The target was a DUF6415 family natural product biosynthesis protein from Streptomyces sp. NBC_01511, or possibly one domain of it. The site was a helical surface on which leucines and a glycine lay among polar and charged side chains.

Target sequence: MRASASLMIGDDATSPTGAELDLLILQLRGHLNLLISELDDRDDPRARAGLGEARRRLSAGPSSLGPLRHAECLARSVQALCTHAERLAVTR

The binder was a 116-residue nanobody, with this starting sequence: QVQLVESGGGLVQPGGRLRLSCAASGFTSRKIRMQWYRQSPGTERELVAAIATSNDNIDYGDSVKGRFTISRDNAKTTVYLEMNSLKPEDTATYYCSALTLSSTYWGRGTQVTVSS

Backbone model:
Amino acid sequence: MRASASLMIGDDATSPTGAELDLLILQLRGHLNLLISELDDRDDPRARAGLGEARRRLSAGPSSLGPLRHAECLARSVQALCTHAERLAVTR
Amino acid sequence: QVQLVESGGGLVQPGGRLRLSCAASGFTSRKIRMQWYRQSPGTERELVAAIATSNDNIDYGDSVKGRFTISRDNAKTTVYLEMNSLKPEDTATYYCSALTLSSTYWGRGTQVTVSS
Repeated sequence: MRASASLMIGDDATSPTGAELDLLILQLRGHLNLLISELDDRDDPRARAGLGEARRRLSAGPSSLGPLRHAECLARSVQALCTHAERLAVTR
Repeated sequence: QVQLVESGGGLVQPGGRLRLSCAASGFTSRKIRMQWYRQSPGTERELVAAIATSNDNIDYGDSVKGRFTISRDNAKTTVYLEMNSLKPEDTATYYCSALTLSSTYWGRGTQVTVSS
């Protein structure tokens, strides 16, 4: 999941176009859906704001911001939620 | 061990229909996003449809919306792709895929050919 997000943000970011970008958006949506489901089951208060943001981004679609910016926003949510999931995996 | 086995591919005339099945086994995760991808020679794989086992969230590729329907059985072990109004452009190898938090798994694919 982090690898797909890293393609859109950070120092290693790329600028995919056309079919590459469409595929990456759908992959990022898939990653977000799984992360939301996992973090909802954990009921973690630290993740609550990030979960709300991720749900809004999944509902919005790319039309108002364009597909590239939409993919960047999805990637930021993937990274943020991955951080929460990893934190919860190491806690007892 | 994880296995994904596709079936239901074949040769069909334009305007016809097919139903693809993907039998999934060996998963330890309960949260799985089941996906159908397709690939024609000389192209990259394209996501066709996806369904999450935990909340039935569904996504479709733009080229198949309104013509294809993804579903799963009550036991959540088999995922279906109903393909209607088939066009020659739908000719491809169709792959079942499973996305978990840790990994992505792929089936061997089933061929769909839409030709007169």

All structures and binding effects described here were computed, not measured. Residues are numbered sequentially along each chain, not by an antibody scheme.

In the starting model, K31 in the binder's CDR1 formed a salt bridge with target D41, and binder R33 rested against target G30 and L34. In CDR2, S54 hydrogen-bonded to target S37, N57 touched target N33, and D59 formed a salt bridge with target R29. In CDR3, L99 and L101 converged on target L34.

## Mutant 1: D59R/L99Y

With D59R/L99Y introduced, predicted affinity fell sharply from that of the starting design. The mutant could not be reliably placed on the target. Arginine at binder position 59 would face target R29 with a like charge, a plausible penalty, although tyrosine also replaced the leucine beside target H31 and L34.

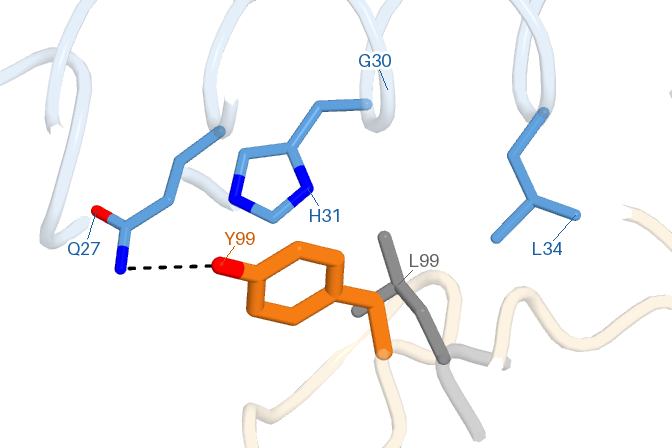
L99Y near target Q27, G30, H31 and L34, with the old side chain gray, the new one orange and target residues blue. These views use one predicted model apiece and draw its polar contacts as dashes; the text goes by what most predictions agree on, which may be fewer bonds.

## Mutant 2: I32H/L99Q

With I32H/L99Q in place, modelled binding weakened, and the binding orientation was uncertain. Binder I32 had only grazed target L34, whereas binder L99 had leaned on target H31 and L34. Both positions became more polar, and their effects could not be separated.

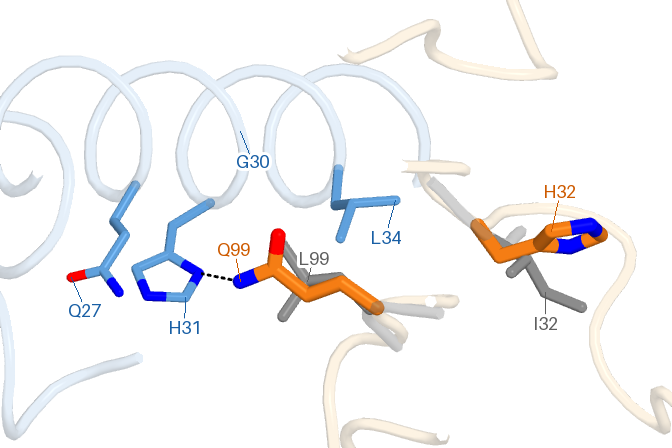
I32H and L99Q with target Q27, G30, H31 and L34.

## Mutant 3: D59T/L101Y

D59T/L101Y was predicted to disfavor binding, so the starting design was retained. No dependable complex emerged. Threonine lacked the charge that had paired with target R29, and tyrosine may have fitted poorly where leucine had met target M1, L34, L35 and E38.

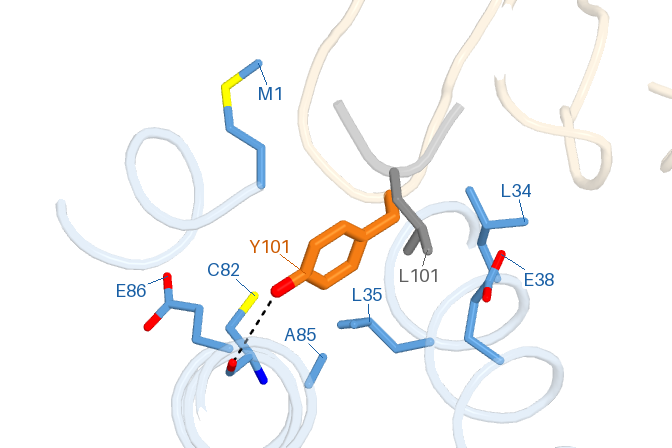
L101Y among target M1, L34, L35, E38 and A85.

## Mutant 4: N57Q/L99K

N57Q/L99K was predicted to be strongly affinity-enhancing and became the best design so far. Binder Q57, one methylene longer than asparagine, turned a simple contact with target N33 into a hydrogen bond. Binder K99 kept the contacts with target H31 and L34, as lysine's long hydrocarbon stem allows. Elsewhere, binder R33 gained a hydrogen bond to the backbone of target L26, and binder D59 settled against target R29. Neither mutation could be credited alone.

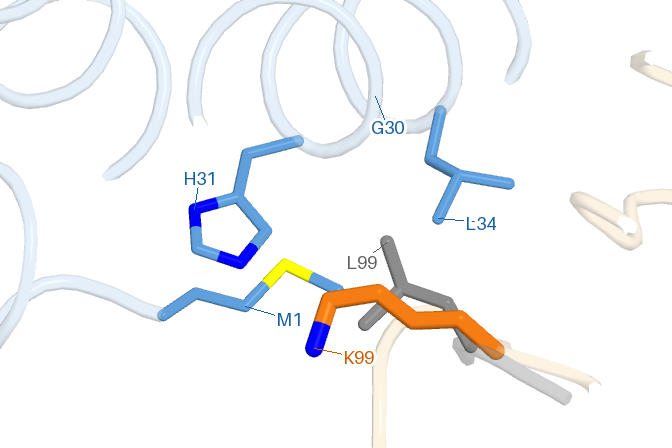
L99K beside target M1, G30, H31 and L34.

## Mutant 5: S54D

With S54D introduced, computed affinity rose, and the mutation was carried forward. Aspartate kept the hydrogen bond to target S37, and its carboxylate may have been a stronger acceptor than the serine hydroxyl. However, binder K31 lost a salt bridge with target E38, and binder Q57 its hydrogen bond to target N33, so the contacts did not fully explain the gain.

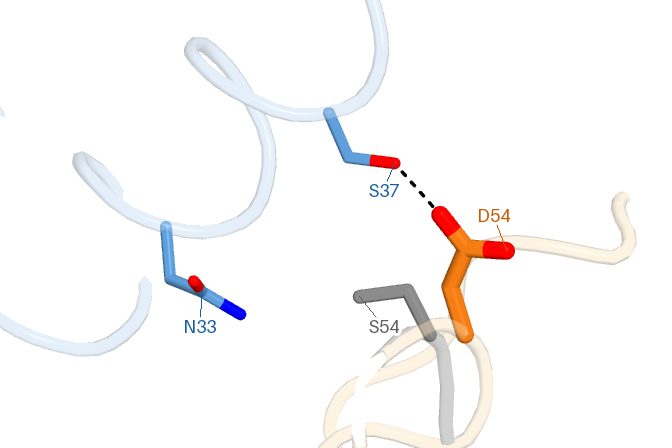
S54D with target N33 and S37.

## Mutant 6: I32L/D59Y

With I32L/D59Y in place, predicted binding fell far below that of the best design so far, and no trustworthy placement was found. The change at the peripheral binder position 32 was conservative. Tyrosine was the likelier cause, since it replaced a small acid that had nestled against target L26 and paired with target R29.

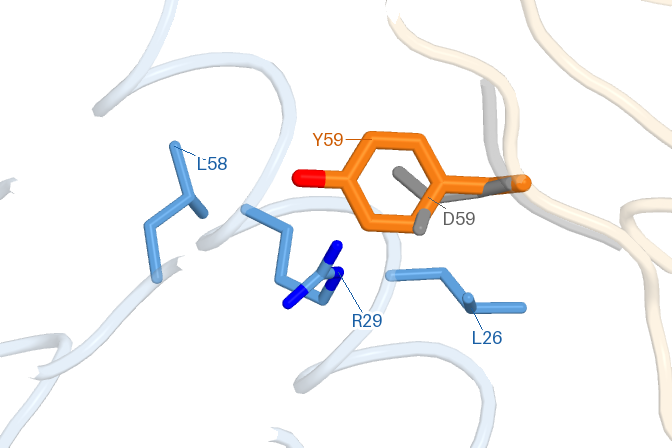
D59Y overlaid on the earlier design's pose, with target L26, R29 and L58.

## Mutant 7: R33V/Q57F

R33V/Q57F favored binding in the prediction and became the best design so far. Binder V33 gave up arginine's hydrogen bond to the backbone of target L26 but touched target L34 as well as G30. Where glutamine had met only target N33, binder F57 also reached target R29, G30 and L58. Glycine leaves a helix face open, and these nonpolar side chains may have covered it well together. Binder K31 also gained contact with target D41, and binder D62 no longer lay near the like-charged target D22.

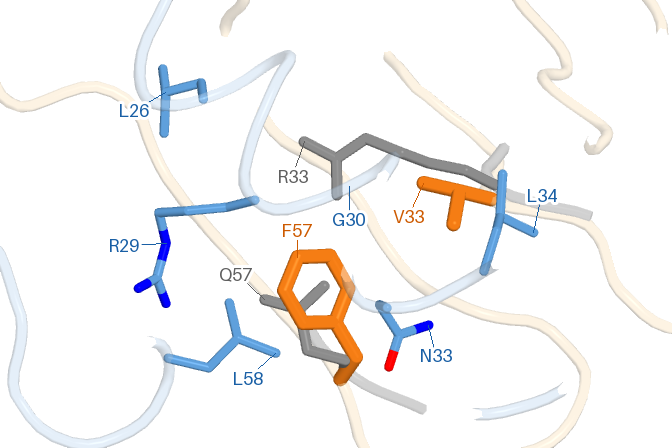
R33V and Q57F with target L26, R29, G30, N33, L34 and L58.

## Mutant 8: T100I/L101K

T100I/L101K was computed to be strongly affinity-lowering, and its interface remained unresolved. Binder T100 had scarcely met the target, while binder L101 had lain against target L34, L35 and E38. Despite the nearby glutamate, lysine may have suited those leucines poorly, though T100I could also have contributed.

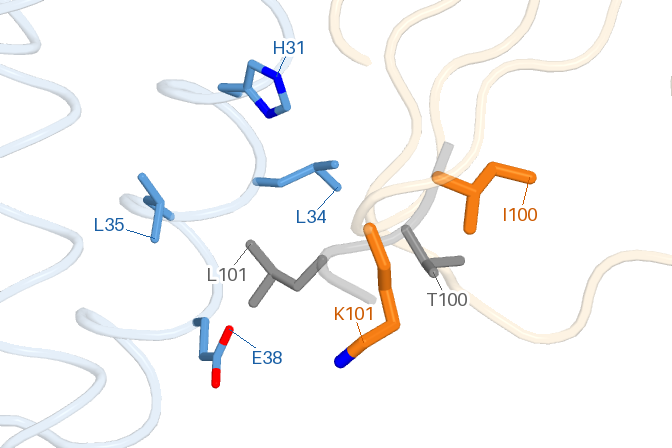
T100I and L101K near target H31, L34, L35 and E38.

## Mutant 9: D59T

With D59T introduced alone, predicted affinity dropped steeply, and the binder had no well-defined position. Aspartate had contacted target L26 and formed the salt bridge with target R29. Because threonine is similar in size but neutral, the result suggested that the negative charge mattered, in line with the earlier double mutants involving this position.

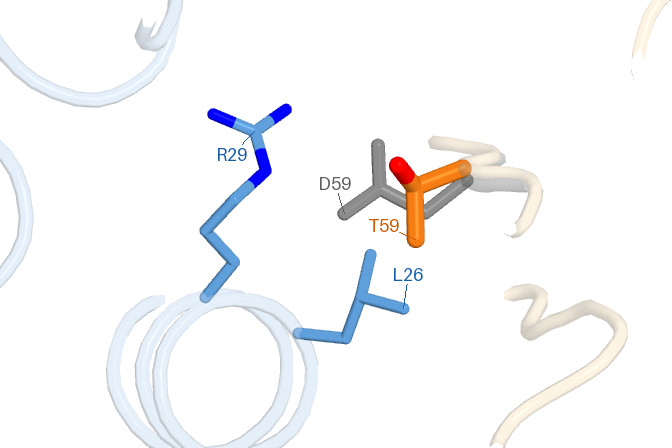
D59T superimposed on the earlier design's pose, with target L26 and R29.

## Mutant 10: F57I/D59Y

With F57I/D59Y in place, modelled binding weakened greatly. The new contacts were uncertain, but the pair removed both the binder's aromatic ring and its carboxylate from beside target R29, probably undermining the hold of CDR2.

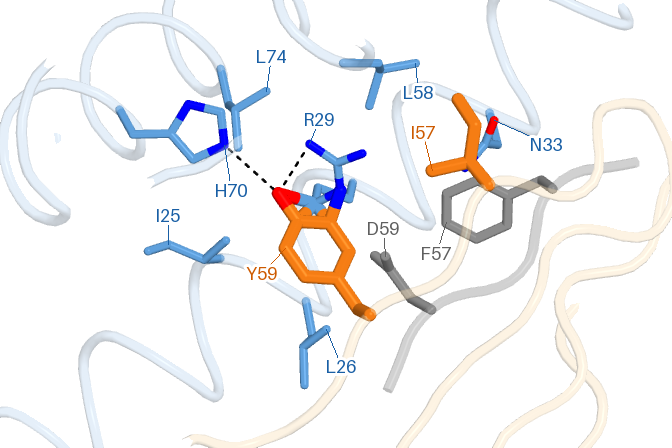
F57I and D59Y among target L26, R29, N33 and L58.

## Mutant 11: V33I/F57Q

V33I/F57Q was predicted to disfavor binding heavily, and it yielded no credible complex. Glutamine at binder position 57 had previously reached only target N33, so its return probably sacrificed the ring's wider coverage. Isoleucine also added bulk near target G30 and L34, with unknown effect.

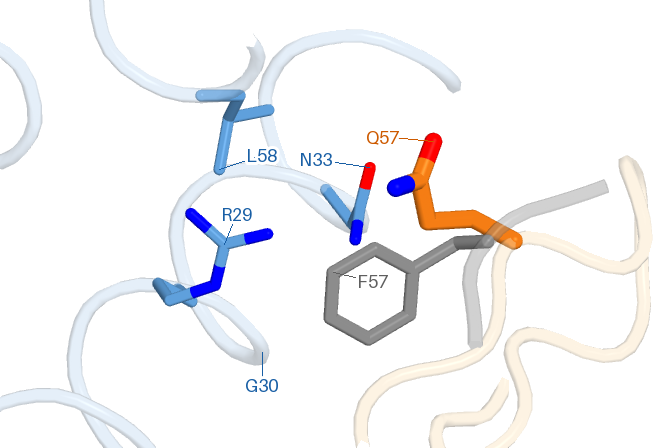
F57Q with target R29, G30, N33 and L58.

## Mutant 12: F57L

F57L was affinity-lowering in the prediction. Leucine retained contact with target N33 but lost target R29, G30 and L58. Binder L47 picked up target L23, while binder D62 again approached the like-charged target D22. This single mutation suggested that hydrophobicity alone was insufficient, and that the reach and flat face of phenylalanine mattered.

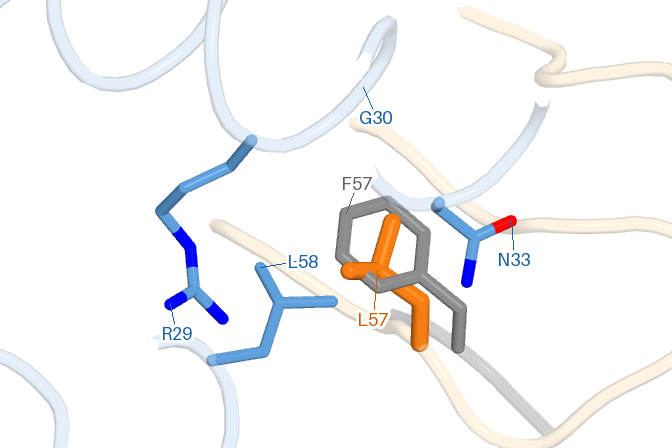
F57L beside target R29, G30, N33 and L58.

## Mutant 13: V33Y/A52S

With V33Y/A52S introduced, computed affinity declined. Tyrosine still touched target G30 and L34, and serine, like alanine, merely brushed target N33. However, binder F57 lost contact with target G30, and binder K31 no longer rested against target D41. The larger residue at binder position 33 may have displaced its neighbors.

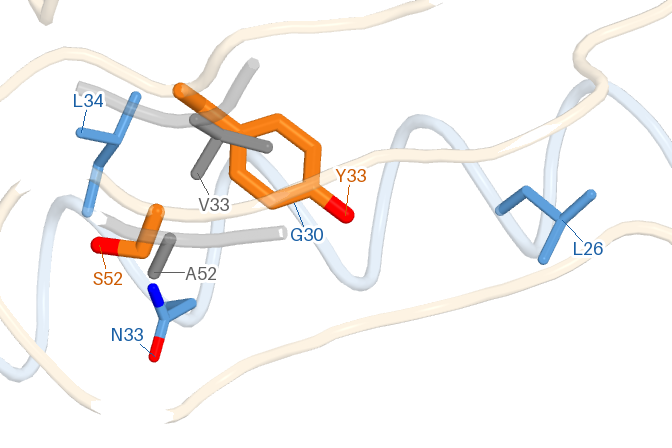
V33Y and A52S with target L26, G30, N33 and L34.

## Mutant 14: F57W/L101F

With F57W/L101F in place, predicted binding fell sharply. Tryptophan kept the same target partners as phenylalanine. Binder F101 retained target L35 and E38 but exchanged target L34 for M1 and A85. Binder V33 lost target G30, and the binder's framework Y37 lost a hydrogen bond to target Q27, suggesting that added bulk at one or both positions shifted the interface.

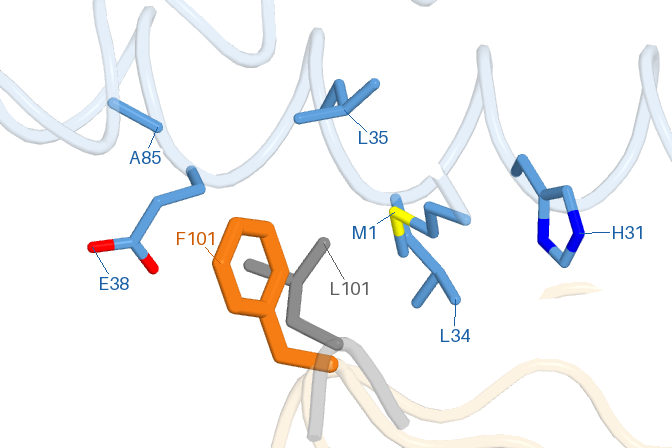
L101F among target M1, H31, L34, L35, E38 and A85.

## Mutant 15: T100Y

T100Y strongly disfavored modelled binding and left the binder's placement in doubt. Threonine had made only glancing contact with target L34, so the contacts did not explain the loss. A large ring might have altered the shape of CDR3.

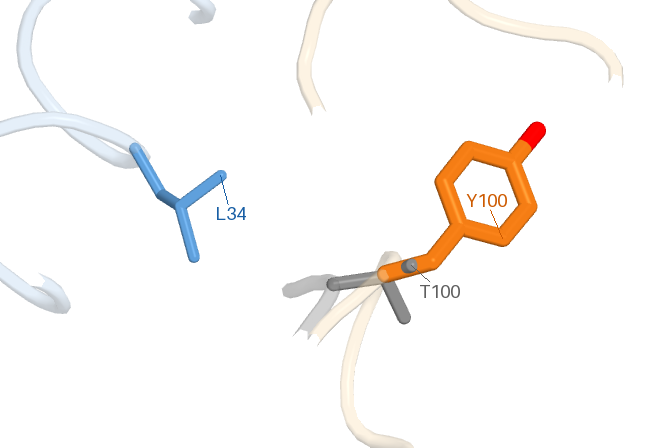
T100Y overlaid on the earlier design's pose, with target L34.

## Mutant 16: D54P/L101M

D54P/L101M was predicted to be strongly affinity-lowering. Methionine preserved the contacts with target L34, L35 and E38 and added target M1, while binder Y37 gained target L23. Proline lost the hydrogen bond to target S37 and may have constrained CDR2, making it the likelier, though unproven, cause.

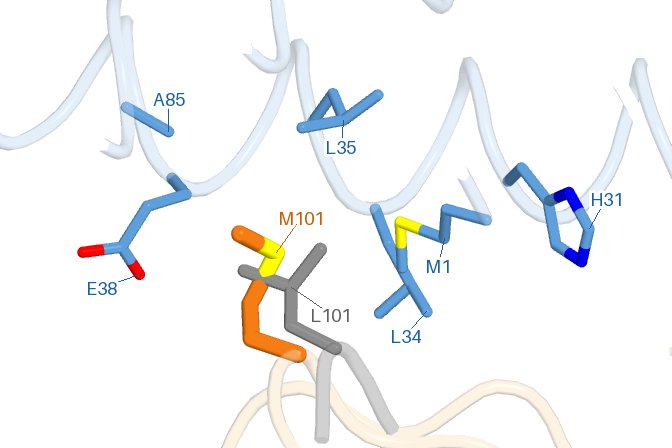
L101M with target M1, H31, L34, L35, E38 and A85.

## Mutant 17: F57N/L101V

With F57N/L101V introduced, expected affinity fell steeply, and no reliable arrangement was obtained. Both side chains became smaller, which probably reduced coverage around target G30 and L58 on one side and target L34 and L35 on the other.

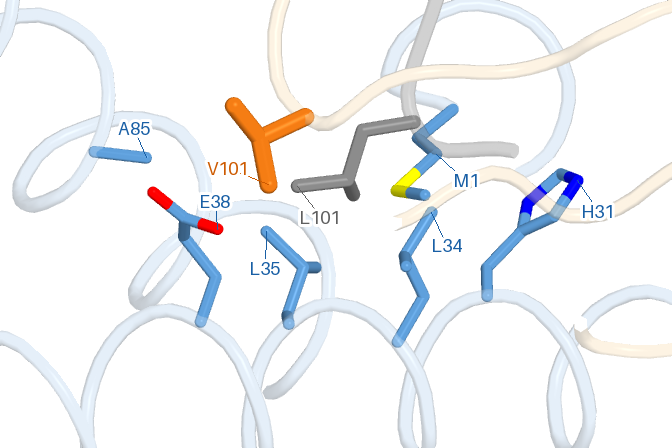
L101V near target M1, H31, L34, L35, E38 and A85.

## Final design and target preferences

The best design overall was mutant 7, which carried R33V/S54D/N57F/L99K relative to the start. It was predicted to bind far better than the starting nanobody, and its interface was modelled with confidence.

Final sequence: QVQLVESGGGLVQPGGRLRLSCAASGFTSRKIVMQWYRQSPGTERELVAAIATDNDFIDYGDSVKGRFTISRDNAKTTVYLEMNSLKPEDTATYYCSAKTLSSTYWGRGTQVTVSS

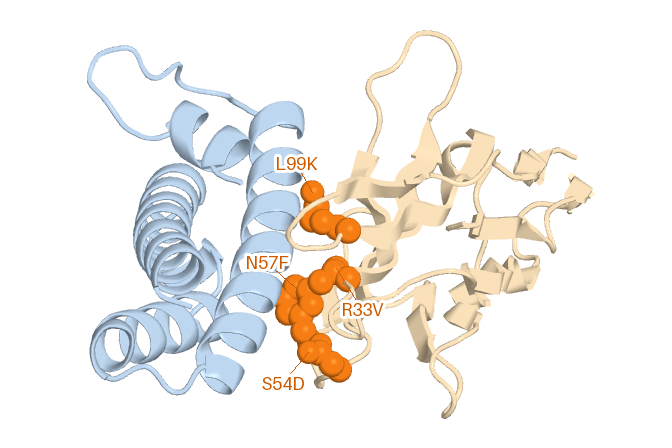
The final complex, with the target pale blue, the binder pale orange and the side chains that differ from the start as orange spheres.

The predictions favored nonpolar coverage of target G30 and L34, bordered by specific polar contacts. The clearest preferences, each supported by a single mutation, were for aspartate at binder position 59, opposite target R29, and phenylalanine at binder position 57, spanning target R29, G30, N33 and L58. Aspartate was likewise preferred to serine at binder position 54, facing target S37.

Support for the binder's compact V33, long-stemmed K99 and aliphatic L101, all against target L34, came only from paired mutations. The remaining contacts involved positions that were never varied: binder K31 with target D41, binder Y37 with target Q27, binder L47 with target L26, and binder N55 with target N33.

In the binder, the predictions argued against removing the charge at position 59, shrinking F57 or placing tyrosine at position 100. More tentatively, they disfavored proline at 54, enlarging V33 and replacing L101.